# Editing an antibody Fv against the ATP synthase epsilon chain

The target is the chloroplast ATP synthase epsilon chain of Cyanidium caldarium: MALTVKVITPDRVVWKKTVEEIILPSSTGQLGILMNHAPLLTALDIGVMRARMVNTWVPLVLLGGFAQIDNNLVTIIVSDAEEVKAIDEEEANKLLAASLANMEKAQSNREKIESMQNLRRARARMQAILSLK

The starting binder, with its heavy chain (HC) and light chain (LC) each numbered sequentially: VH: QVQLVQSGAEVKKPGSSVKVSCKASGGTFLMSIIHWVRQAPGQGLEYLGYIFVIMDRTNYNEKFKGRVTITADKSTSTAYMELSSLRSEDTAVYYCARNELLDDDMAIEYWGQGTMVTVSS VL: DVVMTQSPLSLPVTLGQPASISCRSSQSLVDSNGDNLLYWFQQRPGQSPRRLIYKASNRDSGVPDRFSGSGSGTDFTLKISRVEAEDVGVYYCMQQLTFPPTFGQGTKLEIK

Predicted complex (target, then binder):
């Protein structure tokens, strides 16, 4: 039993794996995908995707986008994606703290939107790191 | 079965703007990237930029940044490229091109017929 | 920008004979997945370009098997095993690893 999962950005294929299950940060909550899932196009929040290999879960930080599921192919279309192994935990903690501080300082609508997205990104990075411990 | 049909030839004066349309059929427009490439008479190919339709995200070659705007209308499956502050050096055939996000490769695959834009006094 | 250099720029060929076009990039075109992001296009006289080869060596659907692509890293080759009259045109290589995509200067194939 297998799903083919492809994570793409506008410029390239970031990640392509055969997996048993995937859990997506859908805009309506966590969405679990197994083999033979019905066709679906859904929006994704900034968050952590989890993909189950034989005996392990692999997290991937997604910076928002869409997922299309059809015929056991899950195509994840995002503005950017980060593998956890590339994330320095100490730096991620500092960025989270800075993002929280910036959220408190935001005054314009533009600043509020940007600071919220930055905070969600920082939280997702930390969540992905912690999921491996 | 994927087809791209572009608007007709245009003659423009220096300093004006041109907007070329690219009507897509076949495949799913939402799940595509539309690219713009030009070719001056007797010259090679030069990349302008793209639009990633589902995310409404663009990226422009730095050479044209500030003069080129790429948009898409999802309801009509049509992409547009507008080039402003035209110069005689902008005389070229302008192509739209497309790749499908669901295909094995994410590089330019299908091309429109081209739109000749002539910039002269 | 990545510089793409084609040779020869003009290629007169006798019908039925082989043709070979070289393309060199100023940097490696290998992506993180191990794929060579190098593409070949054919532009017949008066027509728009048509993609022949994707990822260095894969023929697109409907492309005759007399066309083949090879190479890796920075050096790539398009071969036509037996040139036919309809093969007349200009051939371009393109990289799409580093934005913006960039093209070679083109190789004009002619029947002599």
């Amino acid at each position: 039993m297998a799903l083919t999962v492809k994570v793409i950005t506008p410029d390239r294929v970031v990640w392509k794996k055969t997996v048993e299950e995937i859990i997506l940060p859908s805009s309506t909550g966590q969405l679990g995908i197994l083999m033979n899932h019905a066709p679906l196009l859904t929006a994704l929040d900034i968050g952590v995707m989890r993909a189950r290999m034989v005996n392990t879960w692999v997290p991937l930080v997604l910076l928002g986008g869409f997922a299309q599921i059809d015929n056991n192919l899950v195509t994840i279309i995002v503005s950017d994606a980060e593998e956890v192994k590339a994330i320095d935990e100490e730096e991620a903690n500092k960025l989270l703290a800075a993002s929280l501080a910036n959220m408190e300082k935001a005054q314009s609508n533009r600043e509020k939107i940007e600071s919220m997205q930055n905070l969600r990104r920082a939280r997702a990075r930390m969540q992905a790191i912690l999921s491996l411990k | 079965q994927v087809q791209l049909v572009q608007s007709g030839a245009e003659v423009k004066k220096p300093g004006s703007s041109v907007k070329v349309s690219c009507k897509a059929s076949g495949g799913t427009f939402l799940m595509s990237i539309i690219h713009w490439v030009r070719q001056a008479p007797g010259q090679g190919l030069e990349y302008l930029g793209y639009i990633f339709v589902i995310m409404d995200r663009t990226n422009y070659n730095e050479k044209f940044k500030g003069r080129v705007t790429i948009t898409a209308d999802k309801s009509t499956s049509t992409a547009y490229m507008e080039l402003s502050s035209l110069r005689s050096e902008d005389t070229a055939v302008y192509y739209c091109a497309r790749n499908e996000l669901l295909d094995d490769d994410m590089a330019i695959e299908y091309w429109g017929q081209g739109t000749m834009v002539t910039v002269s006094s | 920008d990545v510089v793409m250099t084609q040779s020869p720029l003009s290629l007169p060929v006798t019908l039925g004979q082989p043709a070979s076009i070289s393309c060199r990039s100023s940097q490696s075109l290998v992506d993180s997945n191990g794929d060579n992001l190098l593409y070949w296009f054919q532009q017949r006289p008066g027509q728009s370009p048509r993609r022949l080869i994707y990822k260095a060596s894969n023929r697109d659907s409907g492309v005759p098997d007399r066309f083949s692509g090879s190479g890796s890293g920075t050096d790539f080759t398009l071969k036509i095993s037996r040139v036919e009259a309809e093969d007349v045109g200009v051939y371009y290589c393109m990289q799409q690893l580093t934005f913006p995509p960039t093209f070679g200067q083109g190789t004009k194939l002619e029947i002599k």

All structures and outcomes here are computed predictions, untested by experiment.

## Threonine in place of HC Leu101

Problem: In CDR-H3, HC Leu101 rests against target Ile8 and Ile77, and its backbone hydrogen-bonds to target Lys6. Is threonine here bad news for binding?

Solution: Neither good nor bad, by prediction, so the starting design remains the running best. Threonine keeps the backbone bond and target Ile8, which may be enough to tolerate losing Ile77.

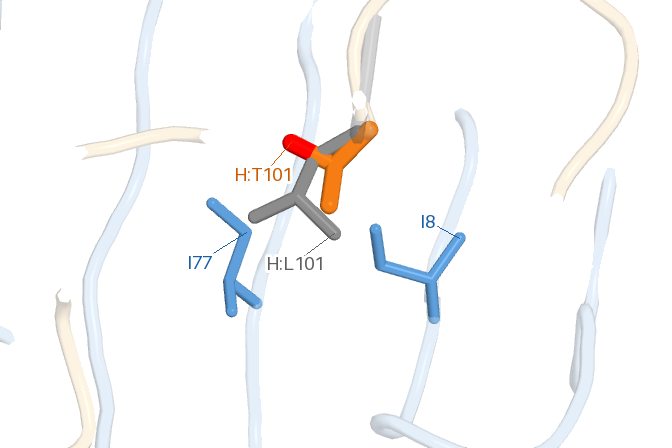
Threonine (orange) in place of HC Leu101 (gray), with target Ile8 and Ile77 (blue). Dashes in these pictures mark polar contacts in a single prediction; a bond that most other predictions lack is treated as absent in the text.

## Histidine in place of HC Met55

Problem: In CDR-H2, HC Met55 lies against target Phe66, Ile77, Val78 and Ser79. How would histidine change engagement?

Solution: It greatly weakens predicted engagement and is dropped. No reliable pose emerges, but a rigid, polar ring plausibly suits this largely hydrophobic patch less than flexible methionine does.

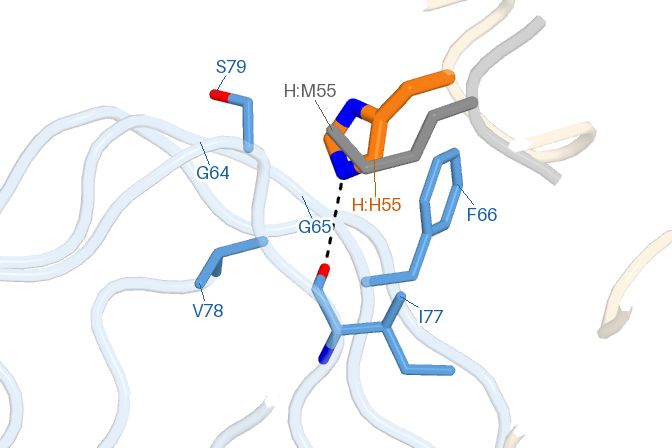
Histidine in place of HC Met55, with target Phe66, Ile77, Val78 and Ser79.

## Valine, glycine, glutamine and histidine in place of HC Met31, HC Leu101, HC Leu102 and LC Gln96

Problem: HC Met31, in CDR-H1, touches target Gln68 and Ile77. HC Leu101 covers target Ile8 and Ile77, HC Leu102 meets target Gln68 and Thr75, and LC Gln96 grazes target Asp11. If we make these edits, do we lose affinity?

Solution: Yes, predicted affinity falls sharply, and the running best stands. The binder cannot be placed confidently. Losing hydrophobic surface at three positions may be responsible, though no edit is isolated.

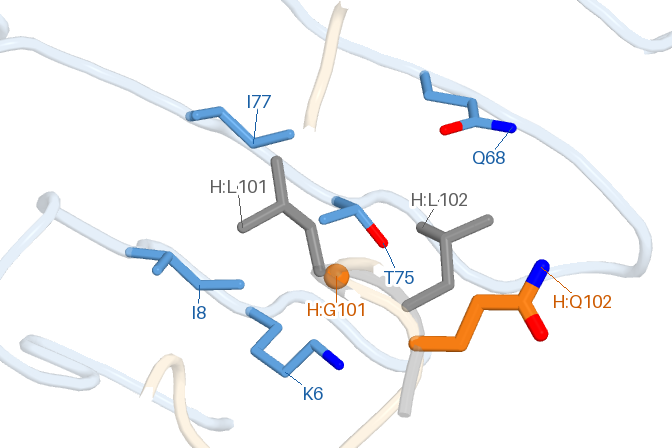
Glycine and glutamine in place of HC Leu101 and Leu102, with target Ile8, Gln68, Thr75 and Ile77.

## Isoleucine in place of both HC Phe52 and HC Met55

Problem: In CDR-H2, HC Phe52 contacts target Thr9, Pro10 and Ile77, while HC Met55 covers the patch around target Val78. Are two isoleucines bad news for binding?

Solution: Yes, the prediction is far worse, and neither is kept. The pose is uncertain. Both positions stay hydrophobic, so the trouble may be shape, since isoleucine branches close to the backbone.

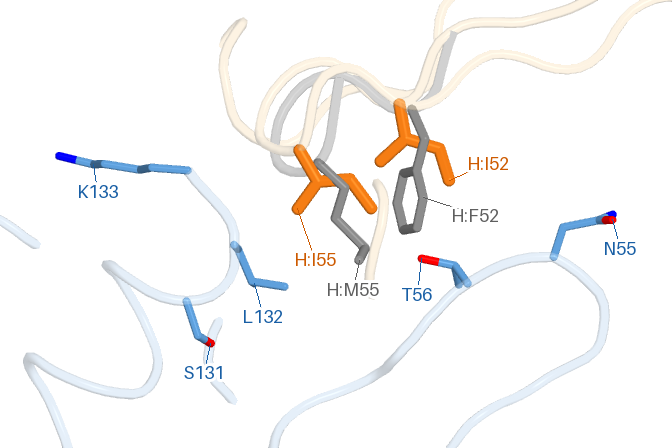
Isoleucines in place of HC Phe52 and Met55, with the old binder overlaid on the new pose near target Asn55, Thr56 and Leu132.

## Phenylalanine in place of LC Asn33

Problem: In CDR-L1, LC Asn33 hydrogen-bonds to the backbone of target Val13. How would phenylalanine change engagement?

Solution: It strengthens predicted engagement, and this variant becomes the running best. The ring gives up the hydrogen bond but lies against target Val13, Trp15 and Lys16. Covering this strand's nonpolar surface probably outweighs one polar bond.

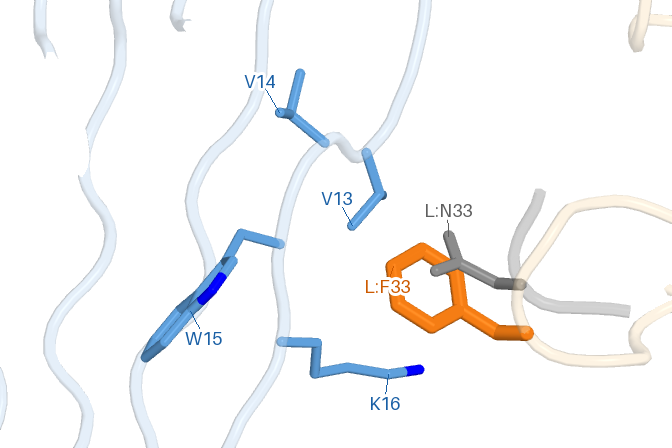
Phenylalanine in place of LC Asn33, with target Val13 through Lys16.

## Valine in place of HC Leu101

Problem: HC Leu101 spans target Ile8 and Ile77. If we shorten it to valine, do we lose affinity?

Solution: No, predicted affinity is about level, and leucine stays. Valine reaches only target Ile8. Changes elsewhere, including a hydrogen bond from HC Arg57 to the backbone of target Ser79, may compensate.

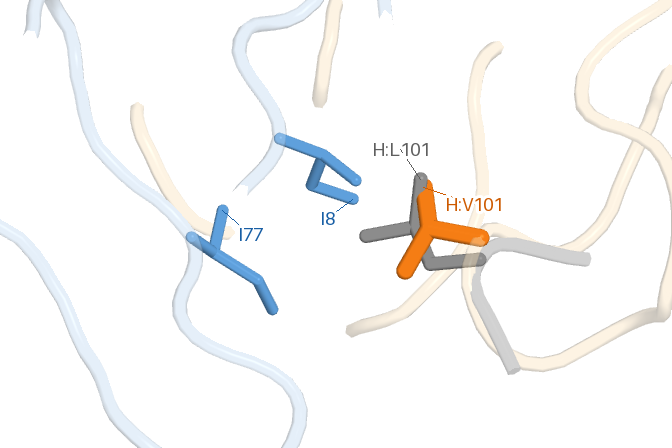
Valine in place of HC Leu101, with target Ile8 and Ile77.

## Arginine, histidine, glutamate and arginine in place of HC Met55, HC Leu102, LC Asp35 and LC Phe99

Problem: HC Met55 touches target Ile77 through Ser79, and HC Leu102 meets target Gln68 and Thr75. LC Asp35 and Phe99 merely brush target Lys16 and Asp11, respectively. Are these edits bad news for binding?

Solution: Yes, predicted binding is much poorer, and all are discarded. No dependable pose is found. A charge at the hydrophobic contact of HC position 55 is one possible cause among several.

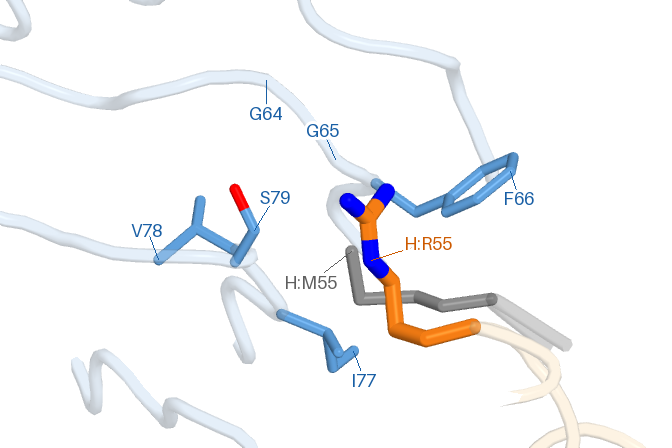
Arginine in place of HC Met55, with target Phe66 and Ile77 through Ser79.

## Tyrosine, leucine, threonine and arginine in place of HC Ile33, Ile54, Arg57 and Asn59

Problem: HC Ile54 sits against target Phe66 and Ile77, and HC Arg57 against target Pro10. HC Ile33 skims that proline, and HC Asn59 skims target Asp11. How would these edits change engagement?

Solution: They weaken predicted engagement severely and are dropped. The bulkier tyrosine might crowd target Pro10, but without a trustworthy pose the cause stays open.

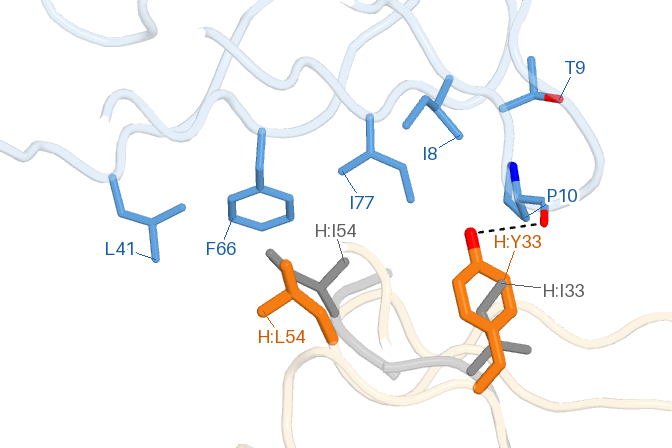
Tyrosine and leucine in place of HC Ile33 and Ile54, with target Pro10, Phe66 and Ile77.

## Asparagine and lysine in place of HC Met31 and Leu102

Problem: Both old residues touch target Gln68, with the methionine also reaching target Ile77 and the leucine target Thr75. If we make both edits, do we lose affinity?

Solution: Yes, predicted affinity falls steeply, and the running best is unchanged. The new contacts are uncertain. Despite its polar residues, this part of the target may prefer nonpolar partners.

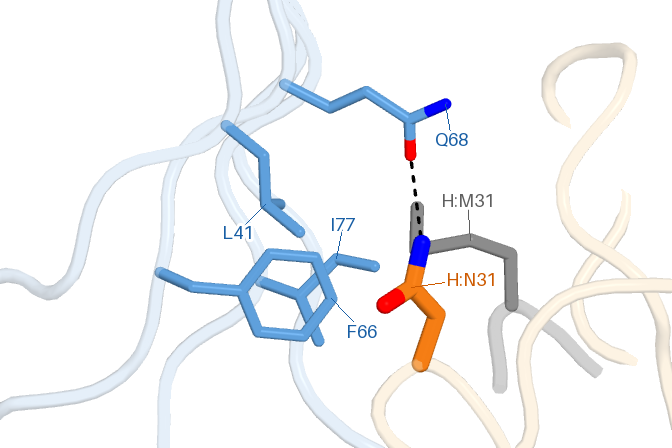
Asparagine in place of HC Met31, with target Leu41, Phe66, Gln68 and Ile77.

## Lysine in place of HC Met55

Problem: HC Met55 lies along target Ile77, Val78 and Ser79. May I ask whether lysine is bad news for binding?

Solution: Yes, very bad news by prediction, so methionine stays. No convincing pose appears. Lysine is similarly long and flexible, which suggests that burying its charge is the cost.

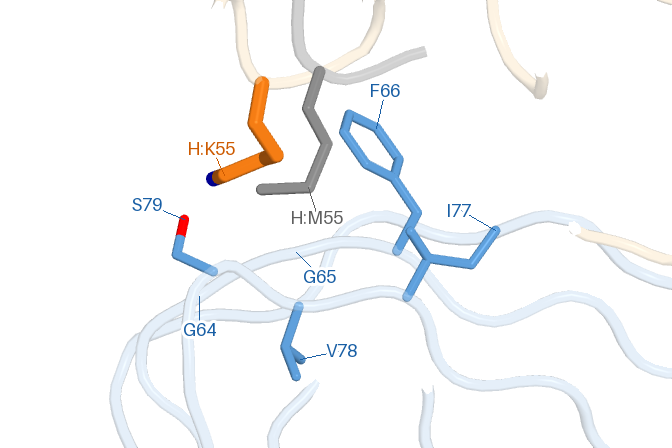
Lysine in place of HC Met55, with target Phe66 and Ile77 through Ser79.

## Threonine in place of HC Leu101, alongside LC Phe33

Problem: HC Leu101 still contacts target Ile8 and Ile77. How would threonine change engagement now that the running best carries LC Phe33?

Solution: It slightly weakens predicted engagement and is not kept. Threonine only grazes target Lys6, and among other shifts LC Phe33 loses target Trp15. Unlike the earlier threonine and valine, it also loses target Ile8, which may explain the difference.

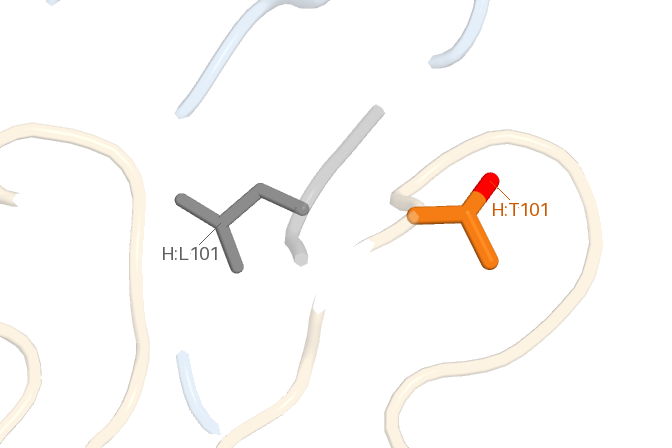
Threonine in place of HC Leu101, with the old binder overlaid on the new pose and no target residue near enough to draw.

## Methionine and leucine in place of HC Phe52 and Met55

Problem: HC Phe52 touches target Thr9, Pro10 and Ile77, and HC Met55 touches target Ile77 through Ser79. If we make this pair of edits, do we lose affinity?

Solution: No, we gain predicted affinity, and this variant becomes the running best. HC Met52 keeps target Pro10 and Ile77, while HC Leu55 bridges target Pro10, Phe66, Ile77 and Val78. Flexible methionine may leave leucine room to settle, though neither edit can be credited alone.

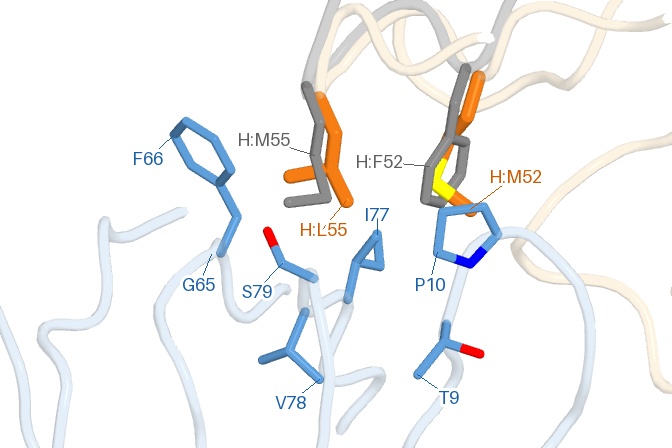
Methionine and leucine in place of HC Phe52 and Met55, with target Pro10, Phe66, Ile77 and Val78.

## Isoleucine in place of HC Met106

Problem: In CDR-H3, HC Met106 rests on target Ile8 and Val13. Is isoleucine bad news for binding?

Solution: No, the prediction hardly moves, and the running best stands. Isoleucine keeps both contacts and adds target Arg12, while HC Arg57 hydrogen-bonds to target Ser79. Either hydrophobic side chain seems adequate.

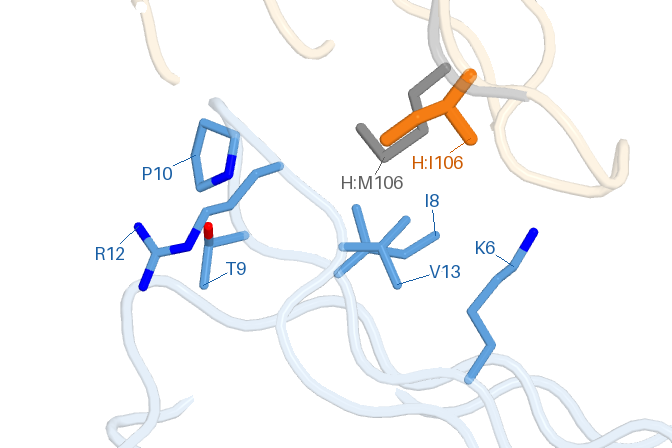
Isoleucine in place of HC Met106, with target Ile8, Arg12 and Val13.

## Aspartate and lysine in place of HC Glu100 and Glu109

Problem: Neither CDR-H3 glutamate touches the target consistently. How would shortening one and reversing the other's charge change engagement?

Solution: Predicted engagement is essentially unchanged, and so is the running best. HC Arg57 gains a hydrogen bond to target Ser79, but the new residues make no lasting target contact, probably explaining the indifference.

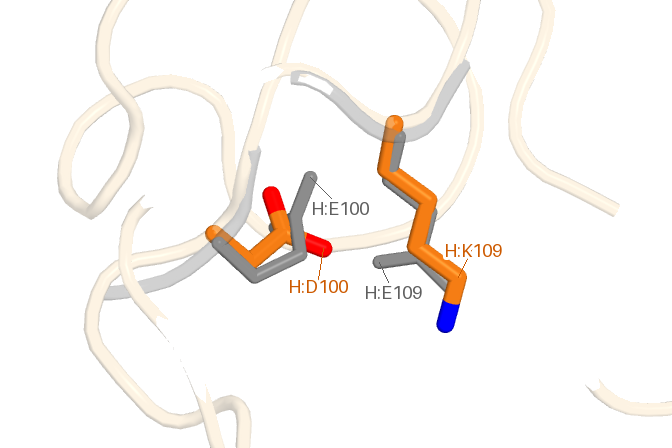
Aspartate and lysine in place of HC Glu100 and Glu109, with no target residue near enough to draw.

## Aspartate, valine, asparagine and asparagine in place of HC Met52, HC Leu101, LC Phe33 and LC Gln96

Problem: HC Met52 meets target Pro10 and Ile77, and HC Leu101 meets target Lys6, Ile8 and Ile77. LC Phe33 covers target Val13 through Lys16, while LC Gln96 has no stable contact. If we make these edits, do we lose affinity?

Solution: Yes, predicted affinity falls heavily, and the variant is set aside. Its pose is unresolved. Putting a charge beside target Ile77 and removing the LC ring are plausible contributors.

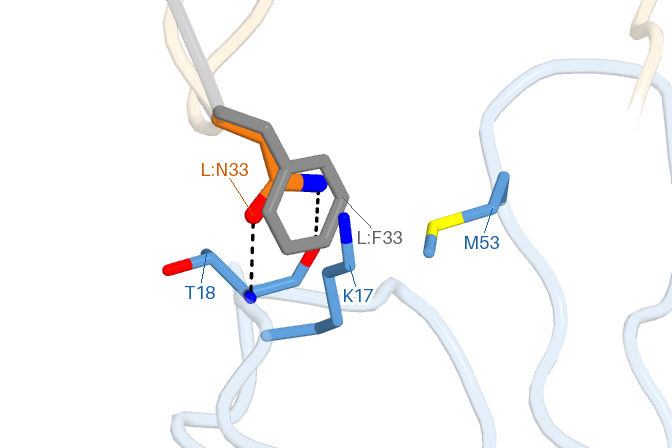
Asparagine in place of LC Phe33, with the old binder overlaid on the new pose near target Lys17, Thr18 and Met53.

## Serine, aspartate, isoleucine and lysine in place of HC Thr28, Glu100, Met106 and Glu109

Problem: Of these residues, only HC Met106 consistently touches the target, at Ile8 and Val13. Is this combination bad news for binding?

Solution: No, it is slightly good news by prediction, and all four edits enter the running best. HC Ile106 keeps the same partners, HC Met31 adds target Thr75, and HC Arg57 hydrogen-bonds to target Ser79. That bond also appears in neutral variants, so the contacts do not clearly explain the gain.

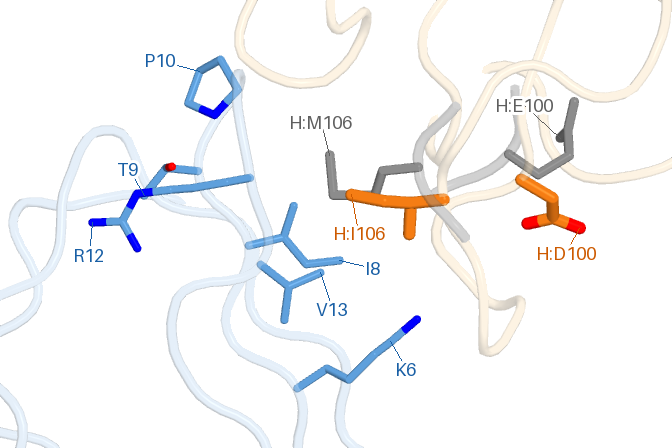
Isoleucine and aspartate in place of HC Met106 and Glu100, with target Ile8, Arg12 and Val13.

## Leucine, leucine, methionine and arginine in place of HC Met52, Val53, Ile106 and Lys109

Problem: HC Met52 touches target Pro10 and Ile77, and HC Ile106 touches target Ile8 and Val13. The other two lack regular target contacts. How would these edits change engagement?

Solution: They weaken predicted engagement slightly and are dropped. The edited positions keep their partners, but HC Met31 loses target Thr75 and HC Leu101 loses target Ile8, perhaps through small loop shifts.

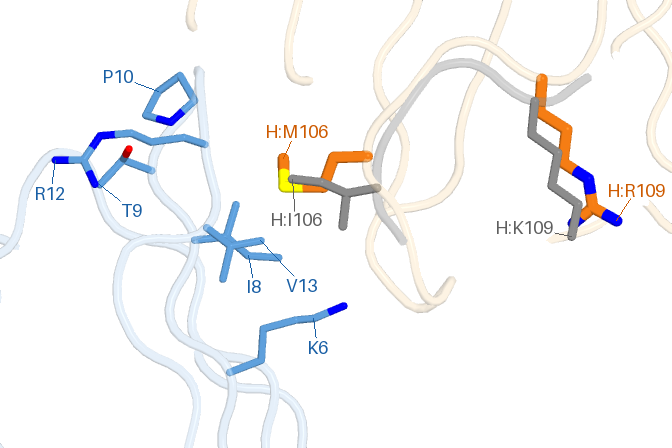
Methionine and arginine in place of HC Ile106 and Lys109, with target Ile8, Arg12 and Val13.

## What this target wants from a binder

The overall best design, predicted to bind far better than the start, is: VH: QVQLVQSGAEVKKPGSSVKVSCKASGGSFLMSIIHWVRQAPGQGLEYLGYIMVILDRTNYNEKFKGRVTITADKSTSTAYMELSSLRSEDTAVYYCARNDLLDDDIAIKYWGQGTMVTVSS VL: DVVMTQSPLSLPVTLGQPASISCRSSQSLVDSFGDNLLYWFQQRPGQSPRRLIYKASNRDSGVPDRFSGSGSGTDFTLKISRVEAEDVGVYYCMQQLTFPPTFGQGTKLEIK

It carries LC Phe33 and HC Ser28, Met52, Leu55, Asp100, Ile106 and Lys109, and its interface is modelled confidently.

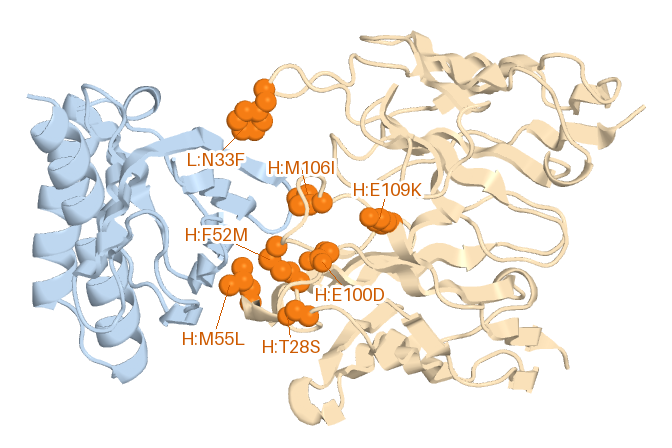
The final complex, with the target pale blue, the binder pale orange and side chains that differ from the start as orange spheres.

The predictions favor hydrophobic cover around target Ile8, Pro10, Phe66 and Ile77, supplied by HC Met31, Met52, Ile54, Leu55 and Leu101. Beside these, they favor HC Leu102 over target Gln68 and Thr75, isoleucine or methionine at HC position 106, and an aromatic ring at LC position 33 along target Val13 to Lys16.

Polar contacts complete the modelled interface. HC Tyr50 and Arg57 hydrogen-bond to target Asp11 and Ser79, respectively, the CDR-H3 backbone holds target Lys6, and LC Asp35 forms a salt bridge with target Lys16.

The predictions disfavor histidine or lysine at HC position 55 and polar residues at HC positions 31 and 102 together. Shape appears to matter even among hydrophobic residues: at HC positions 52 and 55, they favor methionine with leucine and strongly disfavor two isoleucines.